Client: The target is a histidine-containing phosphotransfer protein from rosids.

Target sequence: MANKEVTIEQLFDTIRTMEEEGLLDFHFRVNYSLNKEASDPYHFAELLSNFCSDSQITIRDMISQVLEQSVNYQELEELCLKIKGGSSCLGVCRMADACGALGEAVDERSKEKCVEAVEAIKTEYLRVQDKINNIVRVMSTGEENRLS

Starting minibinder: SKHTDWATLIISKYKGFDKDKVRKDFEKAVNNIDNSDEDPDKLFGAEASKLLDELIKDSDIDVDEDDKRYLRDLIYYFLYKVINH

The predicted pose of the binder on its target:
Amino acid sequence: MANKEVTIEQLFDTIRTMEEEGLLDFHFRVNYSLNKEASDPYHFAELLSNFCSDSQITIRDMISQVLEQSVNYQELEELCLKIKGGSSCLGVCRMADACGALGEAVDERSKEKCVEAVEAIKTEYLRVQDKINNIVRVMSTGEENRLS
Amino acid sequence: SKHTDWATLIISKYKGFDKDKVRKDFEKAVNNIDNSDEDPDKLFGAEASKLLDELIKDSDIDVDEDDKRYLRDLIYYFLYKVINH
Repeated sequence: MANKEVTIEQLFDTIRTMEEEGLLDFHFRVNYSLNKEASDPYHFAELLSNFCSDSQITIRDMISQVLEQSVNYQELEELCLKIKGGSSCLGVCRMADACGALGEAVDERSKEKCVEAVEAIKTEYLRVQDKINNIVRVMSTGEENRLS
Repeated sequence: SKHTDWATLIISKYKGFDKDKVRKDFEKAVNNIDNSDEDPDKLFGAEASKLLDELIKDSDIDVDEDDKRYLRDLIYYFLYKVINH
């Protein structure tokens, strides 16, 4: 019981710290607030978990593509939109910004800028990965619903 | 289906779009992708843009370009999630 209350306080502290560091924007809280309205109060946790899984696979595919002698910019754009969609929607704003930079690099057909942008996307994902997974872990137990 | 429910809630809450209209248009976009012979990866963007345009056309809600960009990204994401469930 006491450990669960400390875990919930740590959850909100994690979110607040990420917001202060600019890793999350207000769209994250918008999604969080829908837990009360949704038929499944665990769906936001599922979305965040899926975002991490999808991002890991997609970033791996991006890296593979930018290392080709001849980059397929159409494929890279499609991979970019997949991560940009999730990051923008969920408020993972530094990743979303890095995806914007990749989009610009693709438009220019610049392999060097694409490599740099993909590296930035990977860096920003690694910056949030463990924090988001911890948020998912706590939210999946329903602890925040009990305290609110 | 839970993805459709969540997308409907966000879109409706964000700018006040009608929930029934959002759900109907979202399900229409999903069906268009499912029924196409085209690679779904080539359709998500076009279907997201079309869905957003229909929502704006049928409403009195003024949506600026930054909000359009956010909503298109959001719709893209949930179309992808539903199709690749």

Consultant: All structures and binding outcomes discussed here are computed predictions, not measurements.

Client: What does the replacement H3S do in the binder's first helix?

Consultant: H3S is predicted to be neutral. Histidine leans against target H43 and hydrogen-bonds to it, while serine only grazes it, so that contact seems dispensable. The starting design remains the parent, the best design so far, on which each round builds.

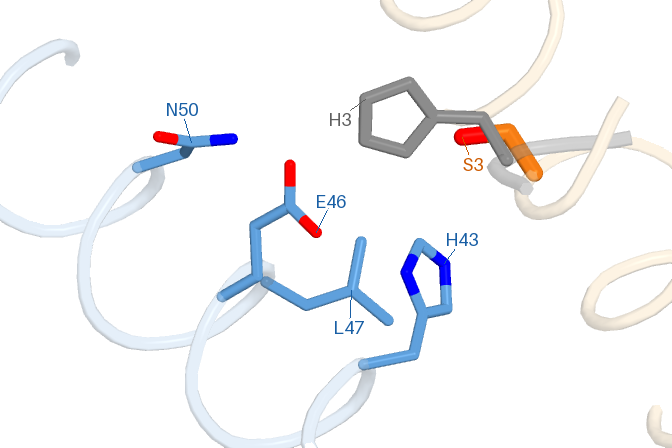
H3S near target H43, E46, L47 and N50, with the old side chain gray, the new one orange and target residues blue. Only one of the repeated predictions is pictured each time, with dashes for its possible hydrogen bonds; the text follows the consensus of the predictions, so the two can differ.

Client: And Y77W, in the fourth helix?

Consultant: Y77W ranks better and becomes the parent. Tyrosine covers target G85, G86 and C89; tryptophan keeps those contacts and also reaches L47 and L90. Glycines leave room on a helix surface, and the larger ring probably fills that space while engaging the nonpolar side chains around it.

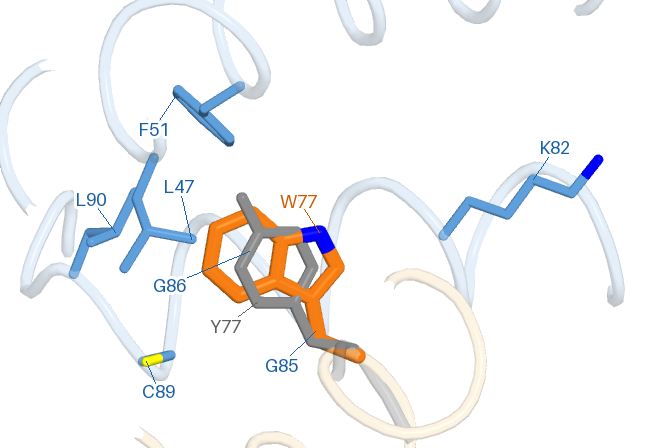
Y77W with target L47, G85, G86, C89 and L90.

Client: What about F78I, next door?

Consultant: F78I ranks worse. Phenylalanine rests against target L47 and C89, whereas the shorter, branched isoleucine makes no lasting contact. Binder H3, Y70 and D73 also lose hydrogen bonds, although the K2 backbone gains one. The ring may help seat the surrounding interface.

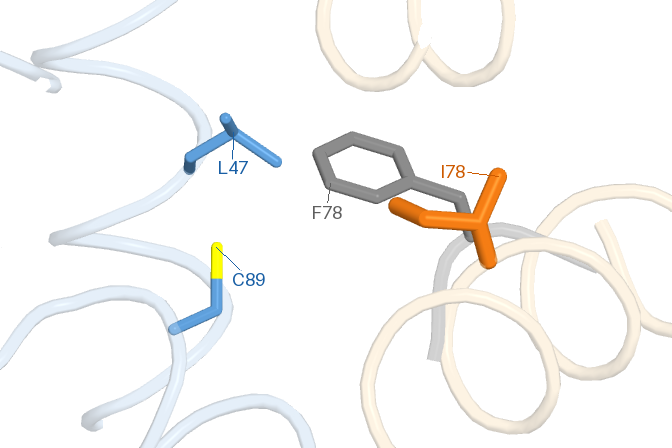
F78I beside target L47 and C89.

Client: How does D73T fare in the same helix?

Consultant: D73T is computed to be unfavorable. Aspartate forms a salt bridge with target K84 and a hydrogen bond with S88. Uncharged threonine keeps neither and only skims the surface, which likely accounts for the drop.

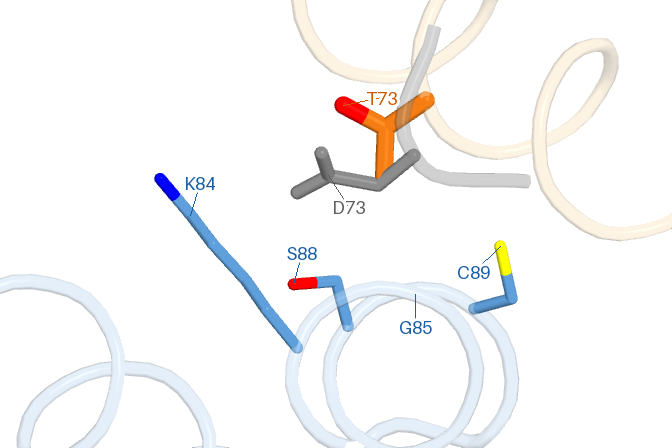
D73T with target K84, G85, S88 and C89.

Client: Suppose the first and fourth helices change together, with W6K+Y70L?

Consultant: W6K+Y70L ranks far worse. In the parent, W6 nestles among target L34, A38, H43, F44 and L47 and hydrogen-bonds to N31. Binder Y70 hydrogen-bonds to target H27 and the C89 backbone. The variant cannot be placed reliably, so its contacts are unknown. Losing both aromatic rings is a plausible cause, but this round cannot apportion blame.

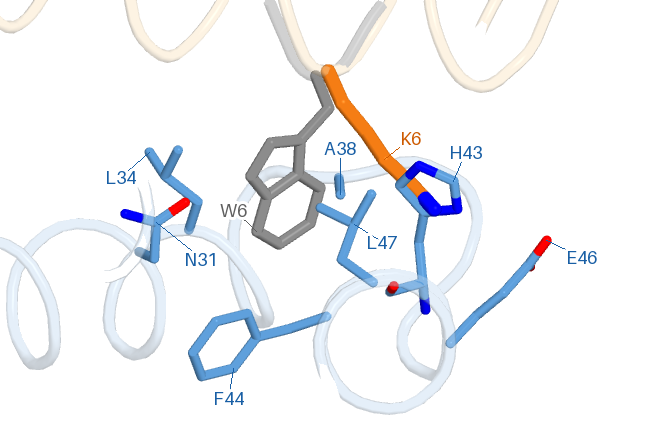
W6K, with the variant overlaid on the parent's pose, near target N31, L34, H43, F44 and L47.

Client: What comes of D5G+F78V?

Consultant: D5G+F78V is predicted to diminish binding sharply. D5, in the first helix, only brushes target S39, and glycine has no stable contact. Valine gives up the hold of F78 on target L47 and C89. First-helix contacts shift too, with binder H3 leaving target H43. Glycine might destabilize that helix, but the two effects are not separated here.

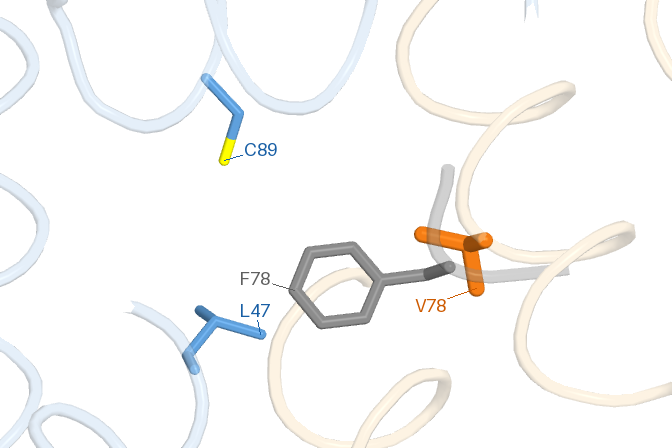
F78V, from D5G+F78V, beside target L47 and C89.

Client: And L74S, in the fourth helix?

Consultant: L74S is predicted to be beneficial, and joins W77 in the parent. Leucine and serine both touch target C89, so the contacts do not explain the gain. A smaller side chain may simply fit more easily among the binder's nearby rings.

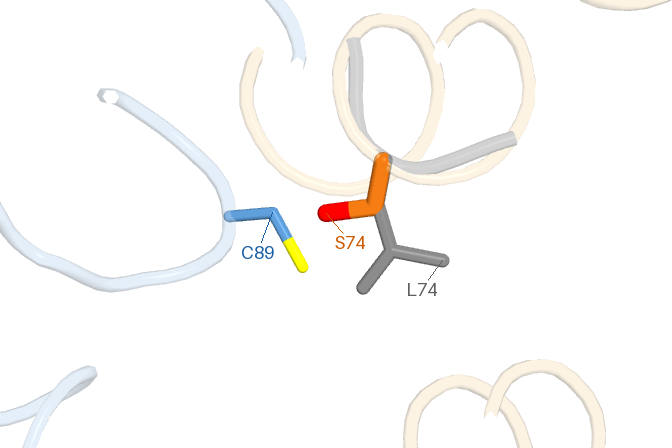
L74S beside target C89.

Client: What happens with W6N?

Consultant: W6N is predicted to be strongly deleterious. Asparagine touches and hydrogen-bonds to target H43, but loses the bond to N31 and the broad contact with L34, A38, F44 and L47. Binder H3 and L9 lose contacts as well. A small polar group apparently cannot stand in for a large ring in this mostly nonpolar pocket.

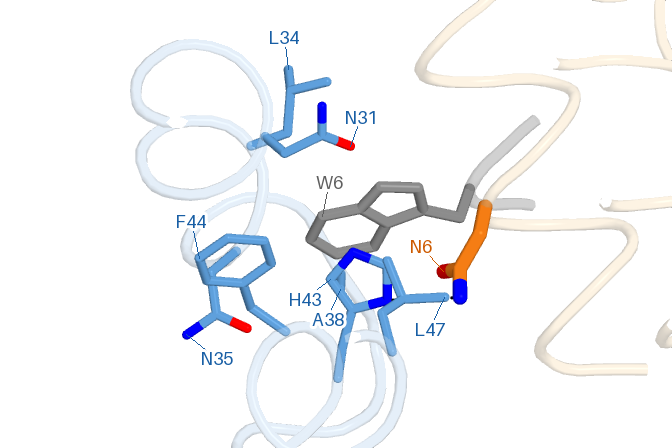
W6N among target N31, L34, A38, H43, F44 and L47.

Client: How about K81L, late in the fourth helix?

Consultant: K81L ranks about level with the parent, which keeps lysine. The salt bridge to target D54 disappears, and leucine makes only glancing contact with L47, N50 and D54. That charge pair seems to contribute little overall, as is common when water competes for both partners.

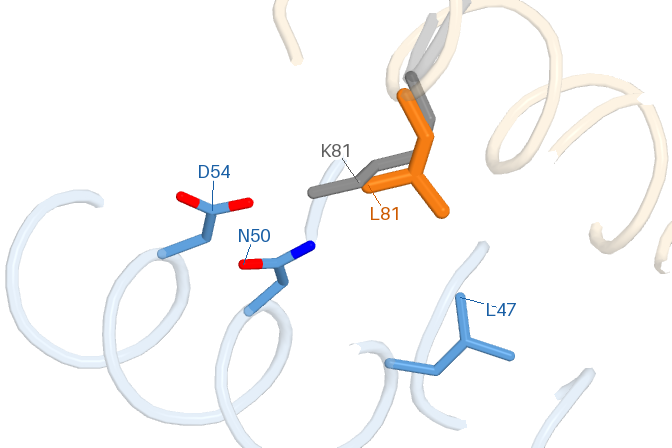
K81L near target L47, N50 and D54.

Client: What does Y76I do, in that same helix?

Consultant: Y76I is computed to be neutral and is not kept. Either side chain lies against target L81, suggesting that this contact needs some nonpolar surface but not necessarily a ring.

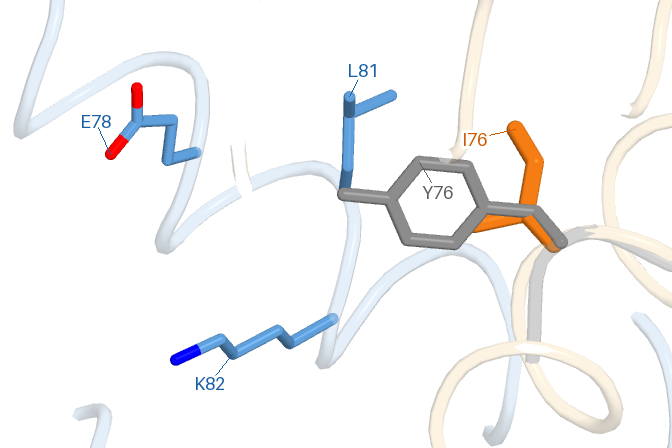
Y76I near target E78, L81 and K82.

Client: And W77F?

Consultant: W77F ranks about the same, so tryptophan stays. Phenylalanine reaches the same target residues: L47, G85, G86, C89 and L90. Size alone therefore seems not to explain tryptophan's advantage over tyrosine. This nonpolar patch may instead disfavor the tyrosine hydroxyl.

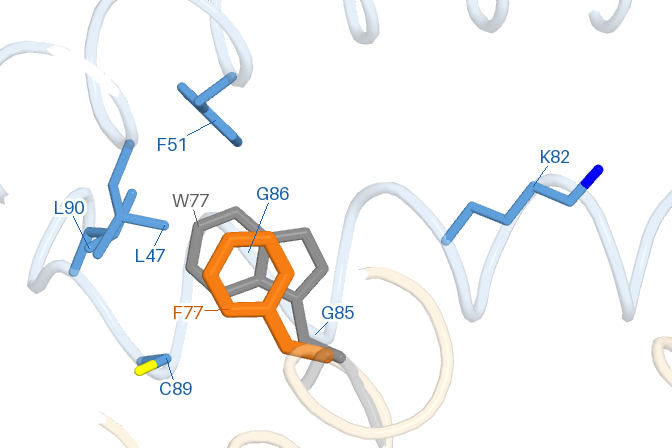
W77F with target L47, G85, G86, C89 and L90.

Client: What about D41Y, in the third helix?

Consultant: D41Y leaves predicted binding essentially unchanged and is not carried forward. Aspartate sits near the like charge of target E78, while tyrosine rests against that residue. Binder D39 now approaches target E78, however, so one repulsion may just replace another.

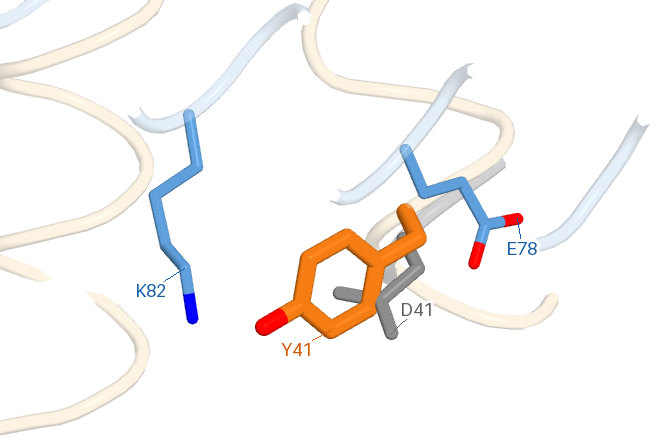
D41Y near target E78 and K82.

Client: And H85T, at the binder's tail?

Consultant: H85T is predicted to be neutral, and the parent stands. Neither residue holds a persistent contact with the target in this comparison, which fits a tolerant chain end.

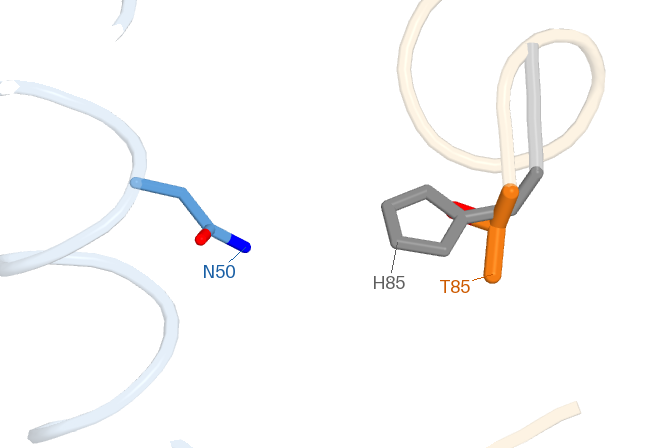
H85T near target N50.

Client: How does F78V fare by itself?

Consultant: F78V ranks worse. Like isoleucine, valine fails to keep contact with target L47 and C89, and binder K2, H3 and L9 also lose contacts. Being hydrophobic appears insufficient without the ring's reach. The steeper fall with D5G+F78V hints that glycine adds its own cost, though that round has a different parent.

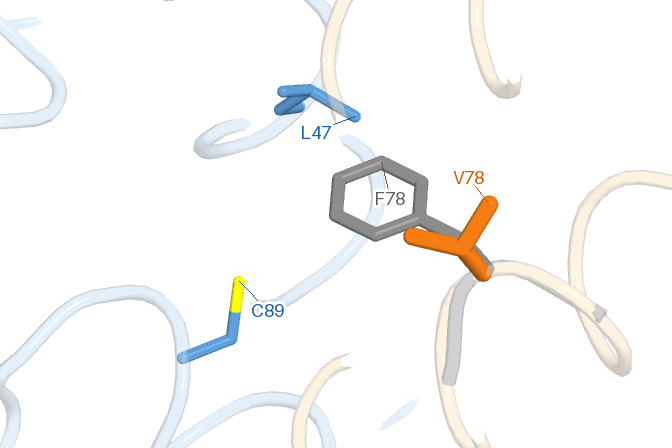
F78V beside target L47 and C89.

Client: What is the effect of W6F+D73H?

Consultant: W6F+D73H is computed to be unfavorable. Phenylalanine retains much of the tryptophan pocket but loses target F44 and the hydrogen bond to N31. Histidine still touches target K84, without the salt bridge or the bond to S88. Either replacement, or both, could be responsible.

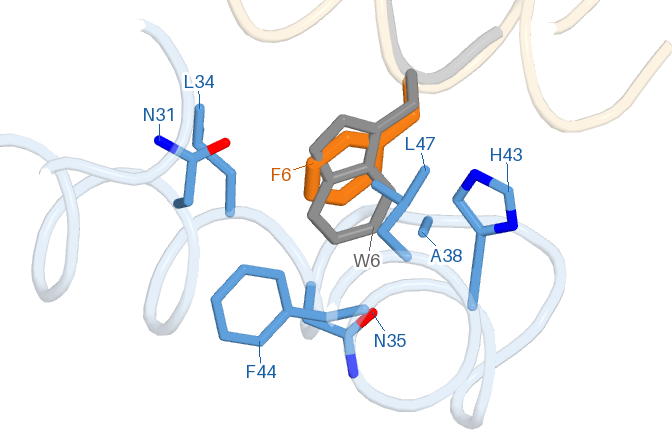
W6F among target N31, L34, A38, H43, F44 and L47.

Client: And Y70S?

Consultant: Y70S ranks far worse. Tyrosine spans target H27, S88 and C89 and hydrogen-bonds to the C89 backbone; serine scarcely reaches H27. Both carry a hydroxyl, but the ring probably matters both as a contact surface and for holding that hydroxyl far enough out.

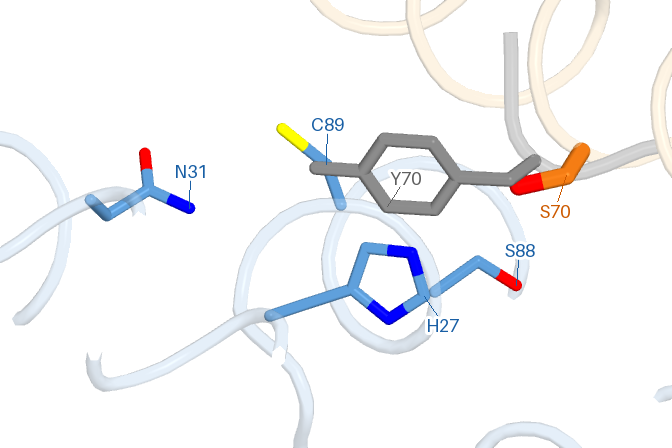
Y70S near target H27, N31, S88 and C89.

Client: What about I10L+K81L, in the first and fourth helices?

Consultant: I10L+K81L is predicted to boost binding, and both replacements enter the parent. Binder L10 keeps isoleucine's contact with target L34 but not N31, while binder L81 again gives up the salt bridge to target D54. Elsewhere, binder Y14 gains a hydrogen bond to target H27. Since K81L alone is neutral on the same parent, I10L seems to make the difference, alone or in concert with it, perhaps by letting the first helix settle differently.

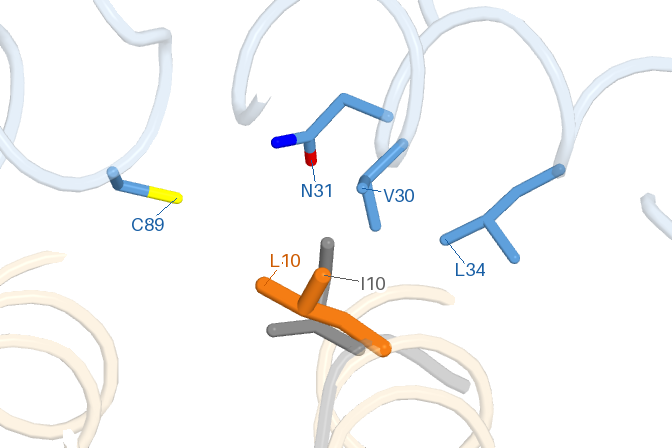
I10L near target V30, N31, L34 and C89.

Client: How does H3N+L10Q compare?

Consultant: H3N+L10Q ranks about equal and is not adopted. Asparagine preserves the hydrogen bond to target H43, and glutamine still meets target L34. Binder Y14 loses its bond to target H27, and binder F78 its contact with target L47. That cautions against crediting the previous gain to the Y14 bond alone.

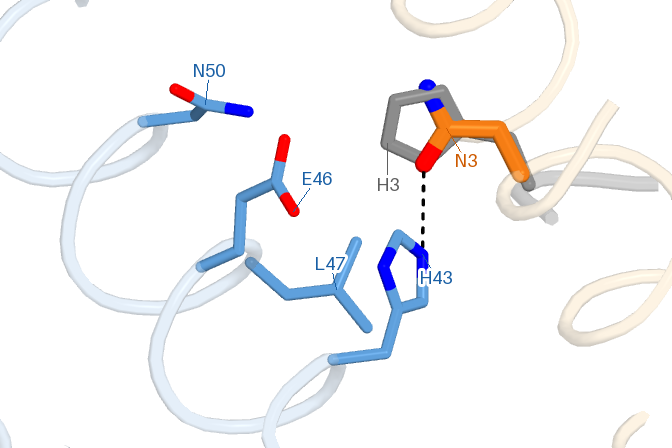
H3N near target H43, E46, L47 and N50.

Client: Which design comes out best overall?

Consultant: The one carrying I10L+L74S+Y77W+K81L. It ranks far better than the start, and its interface is predicted with confidence.

Final sequence: SKHTDWATLLISKYKGFDKDKVRKDFEKAVNNIDNSDEDPDKLFGAEASKLLDELIKDSDIDVDEDDKRYLRDSIYWFLYLVINH

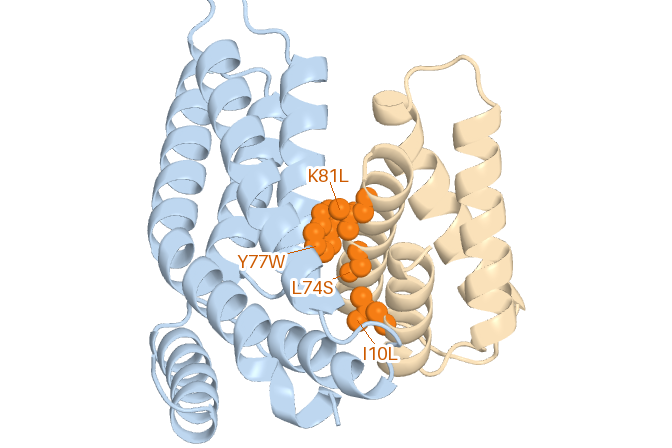
The whole final complex, with the target pale blue, the binder pale orange and side chains that differ from the start as orange spheres.

Client: So what does this target want from a binder?

Consultant: The predictions favor aromatic anchors on the binder's first and fourth helices. W6 fills the pocket around target L34, F44 and L47 while bonding to N31. Binder Y70 stretches from target H27 to the C89 backbone, and binder F78 reaches target L47 and C89. At position 77, tryptophan or phenylalanine suits the surface over target G85 and G86. Beside these rings, the favored residues are aspartate at 73, pairing with target K84 and S88, and serine over leucine at 74. Leucine is preferred to isoleucine at 10, at least alongside binder L81.

Binder positions 3, 41, 76, 81 and 85 tolerate the replacements tried. The predictions argue against small or polar substitutes for the rings at 6 and 70, short branched side chains at 78, and giving up the aspartate at 73.